# Mutating an antibody against a DUF3791 protein

The target is a DUF3791 domain-containing protein from Bacteroidales.

Target sequence: MNLDVNQDNLYLFLPGKIASVASIIAANAHCSTLEAMQRFYASVTYQGLEKEETKLWHLGAVALYEMYCNQVADTSENK

Starting antibody Fv, numbered sequentially along each chain: VH: QVQLVQSGGGVVQPGRSLKLSCLASGYTFTSYFMNWVKQRPGRGLEWIGRINPYDGNTHYNQDFKDRFTISRDKSKNTLYLQMNSLRPEDTAVYYCARRNYEGLEDWGQGTLVTVSS VL: DIQMTQSPSTLSASVGDRVTITCKASENVEYDLSWYQQKPGKAPKLLIYGASFLETGVPSRFSGSGSGTDFTLTISSLQPDDFATYYCGQFENYPFTFGQGTKVEVK

Predicted complex (target, then binder):
């Protein structure tokens, strides 16, 4: 499908990407996929991903995972 | 300013080991995934693997997994590539590179490894 | 593994020419495609990320386009500094993979 992505249709592209990122989180953190999804949904990375204007939907699951990890590391380093 | 300064290369005989170093500065070392990339003379780029410097978690290209190990020392801001059982086809320039989400933005100068009898 | 195939392998061009290099992925990489420039004896330099976003400090004559499996790097008016080898790379899935390179040389 050759579809221009906008805020109204972004929801069609996110579920597969979220599932892929959660699988990577779960494998590396040794937690359930459900827990990984909860962590990702709560992250600053996800808050950006759900907004078309950020263009984060361009990123693959690996890049989003790396961004998520960097956000967690920055939070820990700033205590 | 981000800098990646590499060392540890040289000429070695087949079957020997070598450890390459990549000293990072100008950014928070633990906040960006680091990568090793191989380039054989006159050839393209081949990804070896990456490490999350925060927790040490690694992922390897299967072609290298049995002989190469990526590690880091957080206290020295240094990335390492341990290369074992070296073969003539390992003759290449080896780059360390910092991942900036969408690409490999910052690269070291490269380290030449020559495996020859 | 996702194979990245660049065309052409070598391209002869003159200063001022419009240069187009293509990169084809064997599987969908969405937009997670970058372009690199490498000159002899130097490390690769990131030009384009996210298929179409220009890295800071890269001249606007460089542009990238495409998504999924078919990608293009364009140099709108070739300059002397642009004679180099260009690589595409995908970062959608492990292992990360690169095209074989395209050498842009003086006609």
């Amino acid at each position: 499908m050759n579809l221009d992505v906008n805020q109204d249709n972004l929801y069609l592209f996110l579920p597969g990407k979220i599932a892929s990122v959660a699988s990577i989180i779960a494998a590396n953190a040794h937690c359930s996929t459900l827990e990984a999804m909860q962590r990702f949904y709560a992250s600053v990375t996800y808050q950006g991903l759900e907004k078309e204007e950020t263009k984060l939907w361009h990123l693959g699951a690996v890049a989003l995972y790396e961004m998520y990890c960097n956000q967690v590391a920055d939070t820990s380093e700033n205590k | 300013q981000v800098q990646l300064v590499q060392s540890g290369g040289g000429v070695v005989q087949p079957g020997r080991s070598l450890k390459l170093s990549c000293l990072a500065s100008g950014y928070t070392f633990t906040s960006y995934f680091m990568n090793w990339v191989k380039q054989r003379p006159g050839r393209g780029l081949e990804w070896i693997g990456r490490i999350n410097p925060y927790d040490g978690n690694t992922h390897y290209n299967q072609d290298f997994k049995d002989r190469f190990t990526i590690s880091r020392d957080k206290s020295k801001n240094t990335l390492y590539l341990q290369m074992n059982s070296l073969r003539p086809e390992d003759t290449a320039v080896y780059y360390c590179a910092r991942r900036n989400y969408e690409g490999l933005e910052d690269w070291g100068q490269g380290t030449l490894v020559t495996v020859s009898s | 593994d996702i194979q990245m195939t660049q065309s052409p392998s070598t391209l002869s061009a003159s200063v001022g020419d419009r240069v187009t290099i293509t990169c084809k992925a064997s599987e969908n990489v969405e937009y997670d495609l970058s372009w690199y420039q490498q000159k002899p004896g130097k490390a690769p330099k990131l030009l384009i990320y996210g298929a179409s976003f220009l890295e800071t400090g890269v001249p606007s004559r460089f542009s990238g386009s495409g998504s999924g499996t078919d990608f293009t790097l364009t140099i709108s008016s070739l300059q002397p500094d642009d004679f180099a080898t260009y690589y595409c790379g995908q970062f959608e899935n492990y292992p990360f993979t690169f095209g074989q390179g395209t050498k842009v040389e003086v006609k």

All structures and binding effects here are computed, and however plausible they look, none has been measured.

## Step 1: Heavy N57→R and light Y94→H

Problem: Heavy N57 hydrogen-bonds to target N28, and light Y94 rests against target V62. Do N57→R and Y94→H make a better binder?

Solution: No, a far worse one is predicted. The model cannot place the antibody reliably, and either mutation could be responsible. The starting design remains the parent.

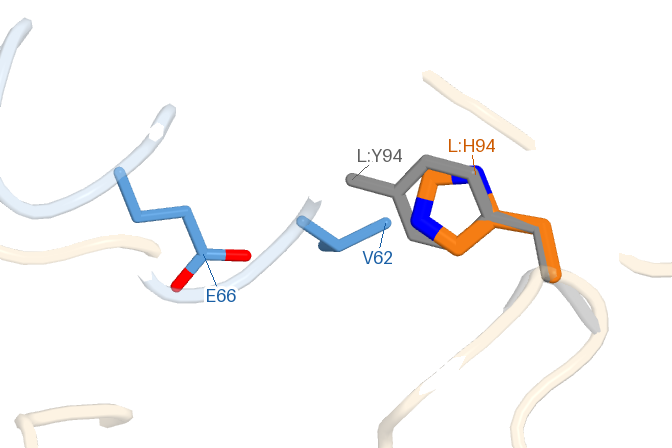
Light Y94→H overlaid on the parent's pose, with the old side chain gray, the new one orange, and target V62 and E66 blue. These views use one predicted model apiece and draw its polar contacts as dashes; a bond that most other predictions lack is treated as absent in the text.

## Step 2: Light E92→S

Problem: Light E92 only grazes target G60, A61 and V62. Does the E92→S variant outperform the parent?

Solution: Yes, it is predicted to bind better and becomes the parent. Serine merely brushes V62, while heavy Y101 reaches target V72 and T75, heavy E102 bonds to T75, and heavy Y54 leaves target A73. Removing an unpaired charge beside a nonpolar patch may be what helps.

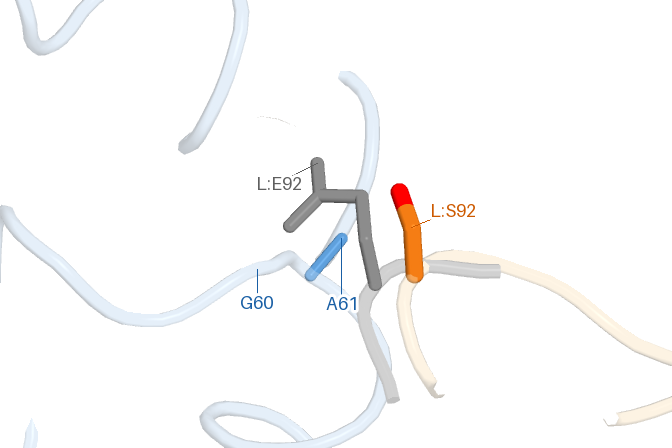
Light E92→S near target G60 and A61.

## Step 3: Light S92→Y

Problem: Light S92 has little contact with target V62. Does binding survive S92→Y intact?

Solution: Yes, predicted binding holds level. Tyrosine lies against target G60 and heavy Y54 regains target A73, but heavy Y101 loses contacts with target N70, V72 and T75. Gains and losses may cancel, and serine stays.

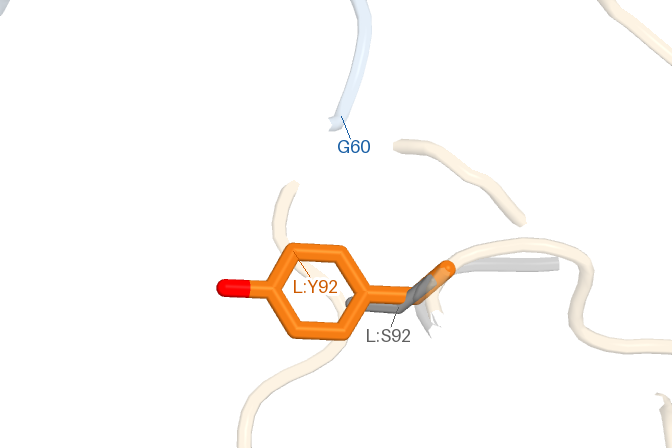
Light S92→Y beside target G60.

## Step 4: Heavy F33→L

Problem: Heavy F33, in CDR-H1, presses against target E66 and C69. Does F33→L improve the binder?

Solution: No, the prediction is far worse, with no trustworthy pose. Branched leucine probably cannot cover this helix as the flat ring does. We keep phenylalanine.

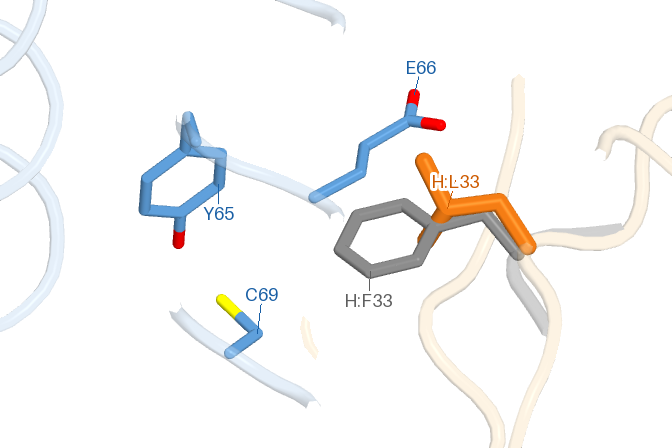
Heavy F33→L overlaid on the parent's pose, with target Y65, E66 and C69.

## Step 5: Heavy R50→N

Problem: Heavy R50, in CDR-H2, just skims target Y65. Does the R50→N variant beat the parent?

Solution: Yes, it is predicted to, and it becomes the parent. Asparagine hydrogen-bonds to target E66 and the pose shifts. Heavy N57 packs against target N28 and heavy H59 bonds to it, while heavy S31 and Y101 lose their bonds to target N70. The shorter side chain plausibly lets the loop settle better.

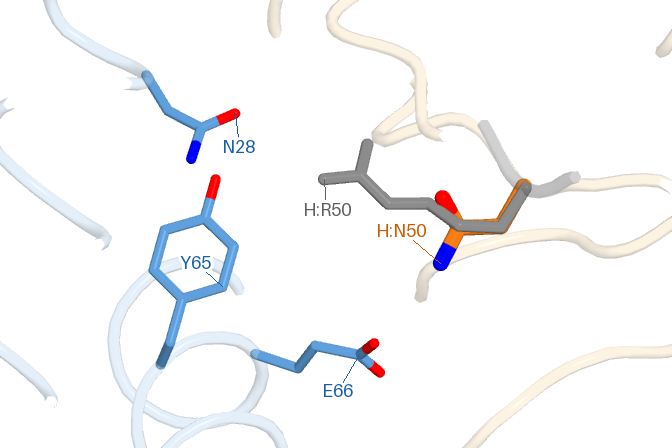
Heavy R50→N with target N28, Y65 and E66.

## Step 6: Heavy Y101→F

Problem: Heavy Y101, in CDR-H3, leans on target M67. Does binding withstand Y101→F?

Solution: Yes, computed binding is about the same. Phenylalanine still meets M67, suggesting that the hydroxyl is dispensable in this pose. The parent stands.

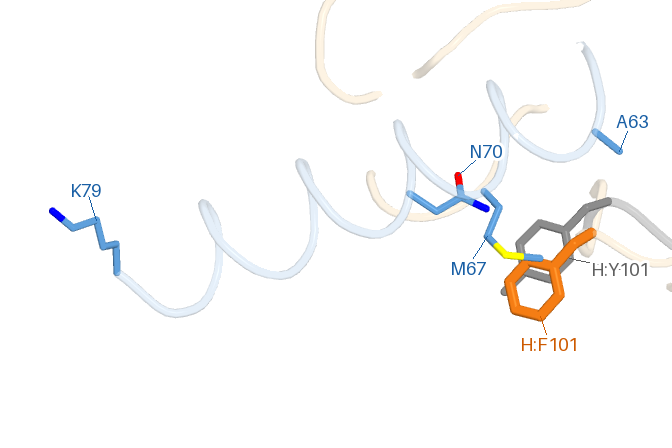
Heavy Y101→F with target A63, M67 and N70.

## Step 7: Heavy N52→H and light S92→Y

Problem: Heavy N52 hardly reaches target C69, and light S92 hardly reaches target V62. Do N52→H and S92→Y together make a better binder?

Solution: Yes, in the prediction, and both carry forward. Histidine packs against C69 and hydrogen-bonds to target N70, while tyrosine covers target G60. Heavy T30 and Y54 also reach target E77. Since S92→Y was neutral in step 3, histidine is the likelier contributor, though it is not tested alone.

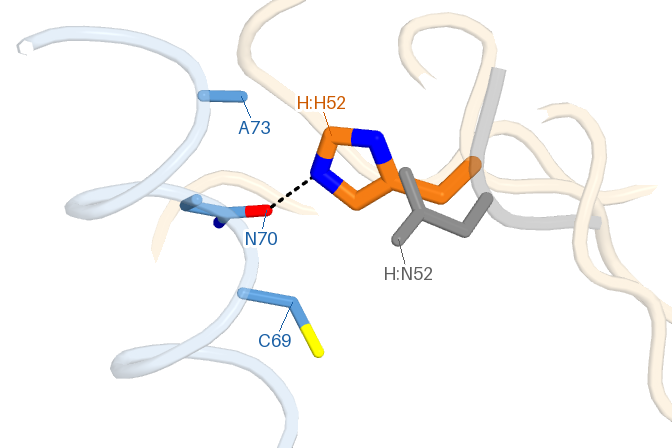
Heavy N52→H with target C69, N70 and A73.

## Step 8: Heavy Y32→H

Problem: Heavy Y32 makes only glancing contact with target N70. Does the Y32→H variant outperform the parent?

Solution: No, they are predicted to perform alike. Histidine is just as peripheral, so little seems to be at stake. Tyrosine stays.

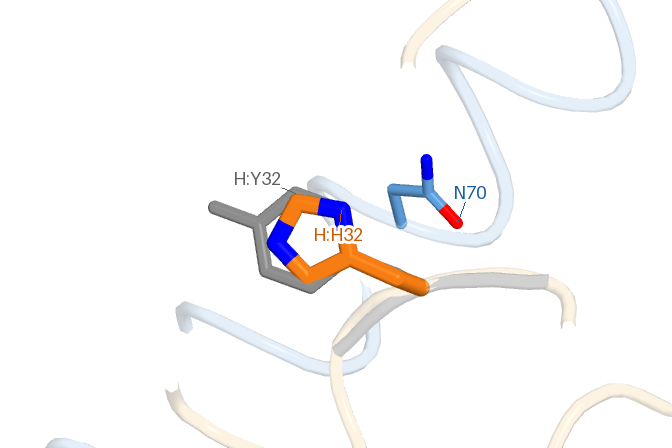
Heavy Y32→H near target N70.

## Step 9: Light V29→I and light F96→L

Problem: Light V29 has no consistent target contact, while light F96 sits against target V62. Does binding survive V29→I and F96→L intact?

Solution: No, predicted binding weakens, and both are dropped. Neither new residue steadily touches the target. Losing the ring at 96 may hurt, but isoleucine could also disturb CDR-L1.

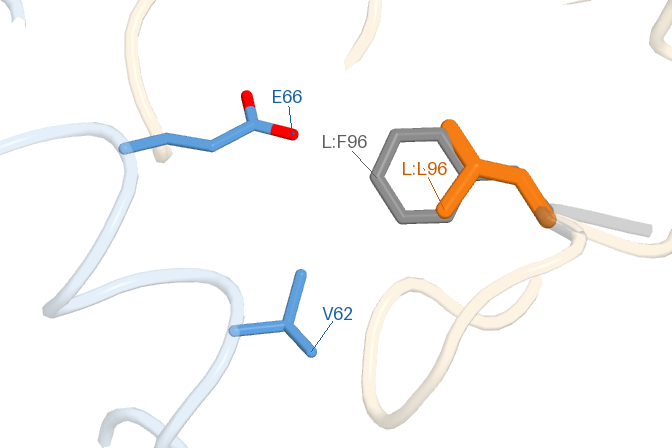
Light F96→L with target V62 and E66.

## Step 10: Light F91→N

Problem: Light F91, in CDR-L3, grazes target A63. Does F91→N make this a better binder?

Solution: No, it is no different in the model. Asparagine only brushes target V62 and A63, so this position probably adds little directly. The parent is unchanged.

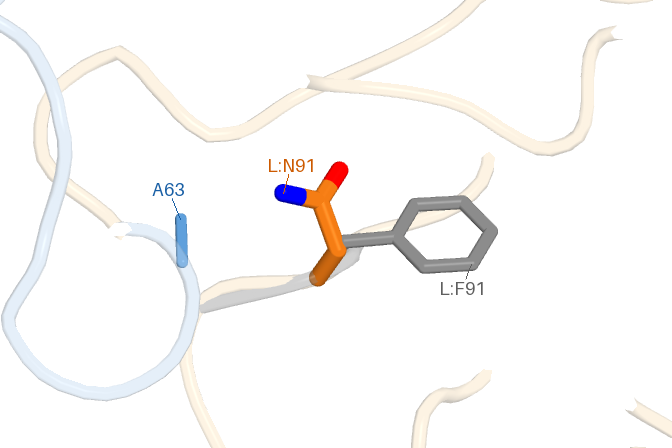
Light F91→N near target A63.

## Step 11: Light F96→H

Problem: Light F96 packs against target V62. Does the F96→H variant bind better than the parent?

Solution: No, predicted binding is similar, so phenylalanine stays. Histidine only skims target V62 and E66, and light F53 slips off target H58. Lost V62 packing alone therefore seems unlikely to explain step 9.

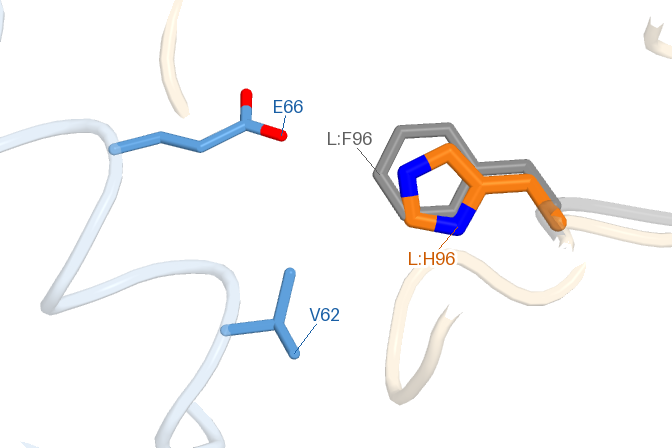
Light F96→H with target V62 and E66.

## Step 12: Heavy T30→L

Problem: Heavy T30 rests against target E77. Does binding come through T30→L intact?

Solution: Yes, it is predicted to hold steady. Leucine keeps the E77 contact while heavy Y54 loses its own, suggesting no net benefit from the extra bulk. Threonine stays.

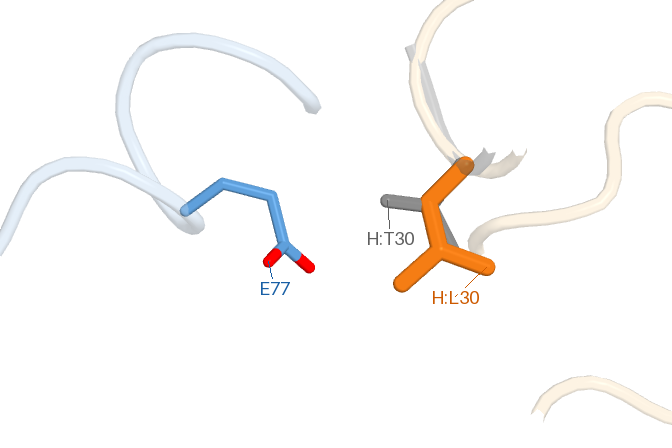
Heavy T30→L beside target E77.

## Step 13: Heavy F33→L

Problem: In the current parent, heavy F33 covers target E66 and C69, and its backbone bonds to target N70. Does F33→L make a better binder in this setting?

Solution: No, a worse one is predicted, though less drastically than in step 4. Leucine keeps E66 and the backbone bond but loses C69, and heavy H59 leaves target Y65. The ring's reach appears to matter, and we retain it.

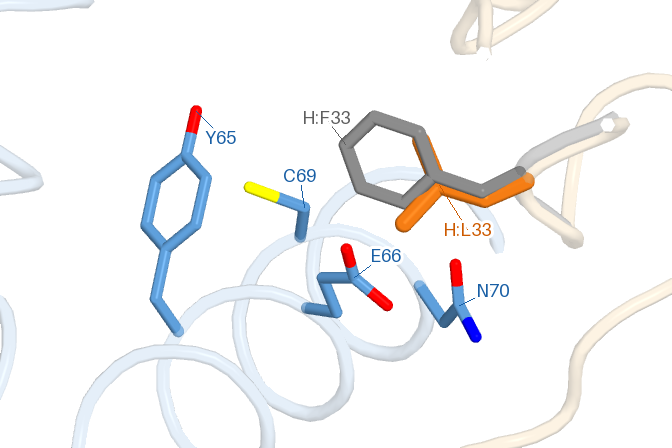
Heavy F33→L with target Y65, E66, C69 and N70.

## Step 14: Heavy T30→Y

Problem: Heavy T30 contacts target E77. Does the T30→Y variant outperform the parent?

Solution: No, the model puts them level. Tyrosine packs against target A73 instead, apparently trading one contact for another. The parent stands.

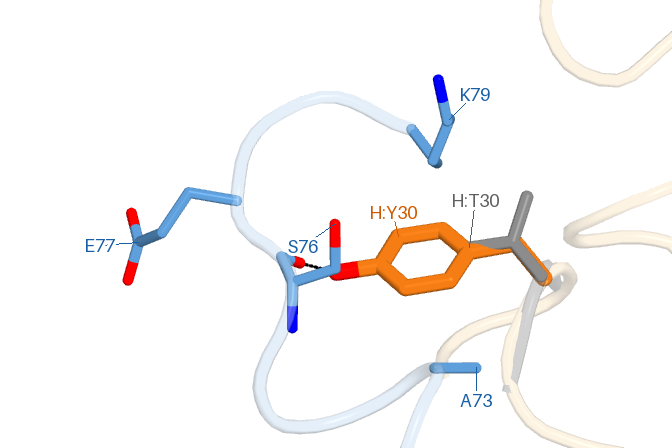
Heavy T30→Y with target A73, S76 and E77.

## Step 15: Heavy Y54→G and light Y92→S

Problem: Heavy Y54 lies across target A73, S76 and E77 and hydrogen-bonds to S76. Light Y92 covers target G60. Does binding survive Y54→G and Y92→S?

Solution: No, predicted binding weakens sharply, and neither is kept. Glycine has no lasting contact, serine only grazes target V62, and heavy N57 loses its bond to target N28. Serine and tyrosine were interchangeable at light 92 earlier, so the missing Y54 ring is the main suspect, though the pair leaves this unproven.

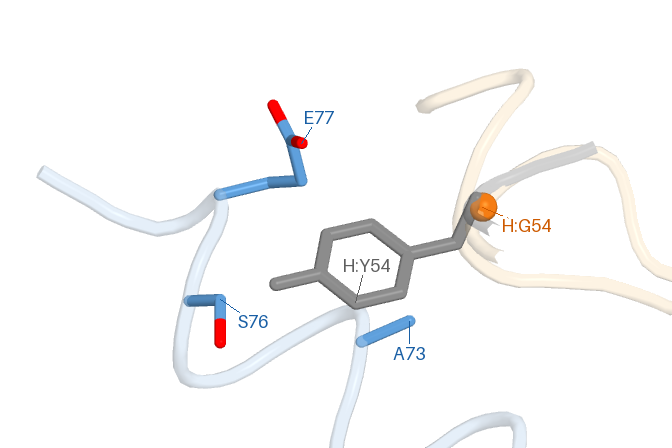
Heavy Y54→G with target A73, S76 and E77.

## Step 16: Heavy H52→Y

Problem: Heavy H52 packs against target C69 and hydrogen-bonds to target N70. Does H52→Y improve the binder?

Solution: No, the prediction is far worse, so histidine stays. Tyrosine still meets C69 and bonds to the backbone of C69 and N70, but heavy N50 loses its bond to target E66 and heavy T30 leaves target E77. The larger ring may push its neighbors out of place.

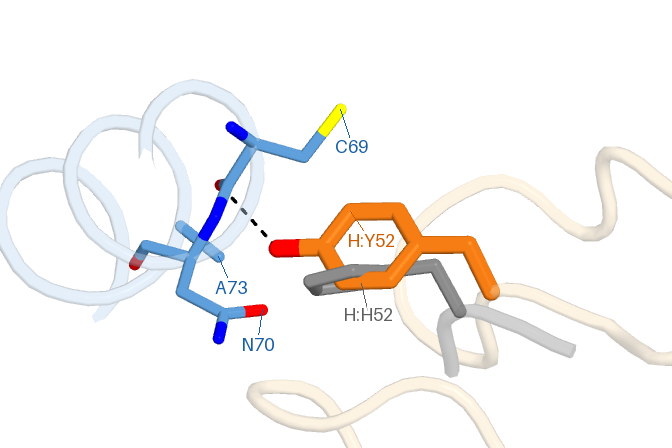
Heavy H52→Y with target C69, N70 and A73.

## What this target wants

The best design comes from step 7 and carries heavy R50→N, heavy N52→H and light E92→Y. It has a confidently modelled interface and is predicted to bind far better than the start.

Final sequence: VH: QVQLVQSGGGVVQPGRSLKLSCLASGYTFTSYFMNWVKQRPGRGLEWIGNIHPYDGNTHYNQDFKDRFTISRDKSKNTLYLQMNSLRPEDTAVYYCARRNYEGLEDWGQGTLVTVSS VL: DIQMTQSPSTLSASVGDRVTITCKASENVEYDLSWYQQKPGKAPKLLIYGASFLETGVPSRFSGSGSGTDFTLTISSLQPDDFATYYCGQFYNYPFTFGQGTKVEVK

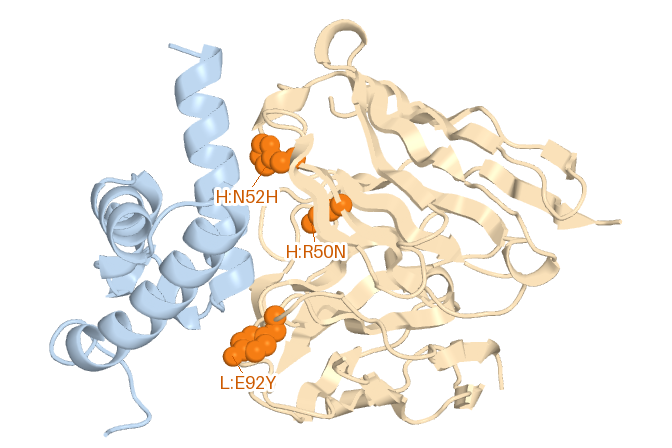
The final complex, with the target pale blue, the antibody pale orange and the mutated side chains as orange spheres.

Along the target helix from V62 to E77, the predictions favor well-fitted rings: phenylalanine at heavy 33 over E66 and C69, histidine at heavy 52 by C69 and N70, and probably tyrosine at heavy 54 across A73, S76 and E77. Either phenylalanine or tyrosine at heavy 101 suits target M67.

Polar partners surround these rings. Target E66 takes hydrogen bonds from heavy N50 and light Y94, plus a salt bridge from heavy R99. Heavy N57 and H59 bond to target N28, and light E30 pairs with target K17. Light 92, beside target G60, fares better with uncharged serine or tyrosine than with glutamate.

Heavy 30 and 32 and light 91 tolerate the replacements tried, without predicted gain. The predictions argue against leucine at heavy 33, arginine at heavy 50 and tyrosine at heavy 52. Heavy N57→R, heavy Y54→G, light Y94→H, light V29→I and light F96→L also warrant caution, though each appears only in a losing pair.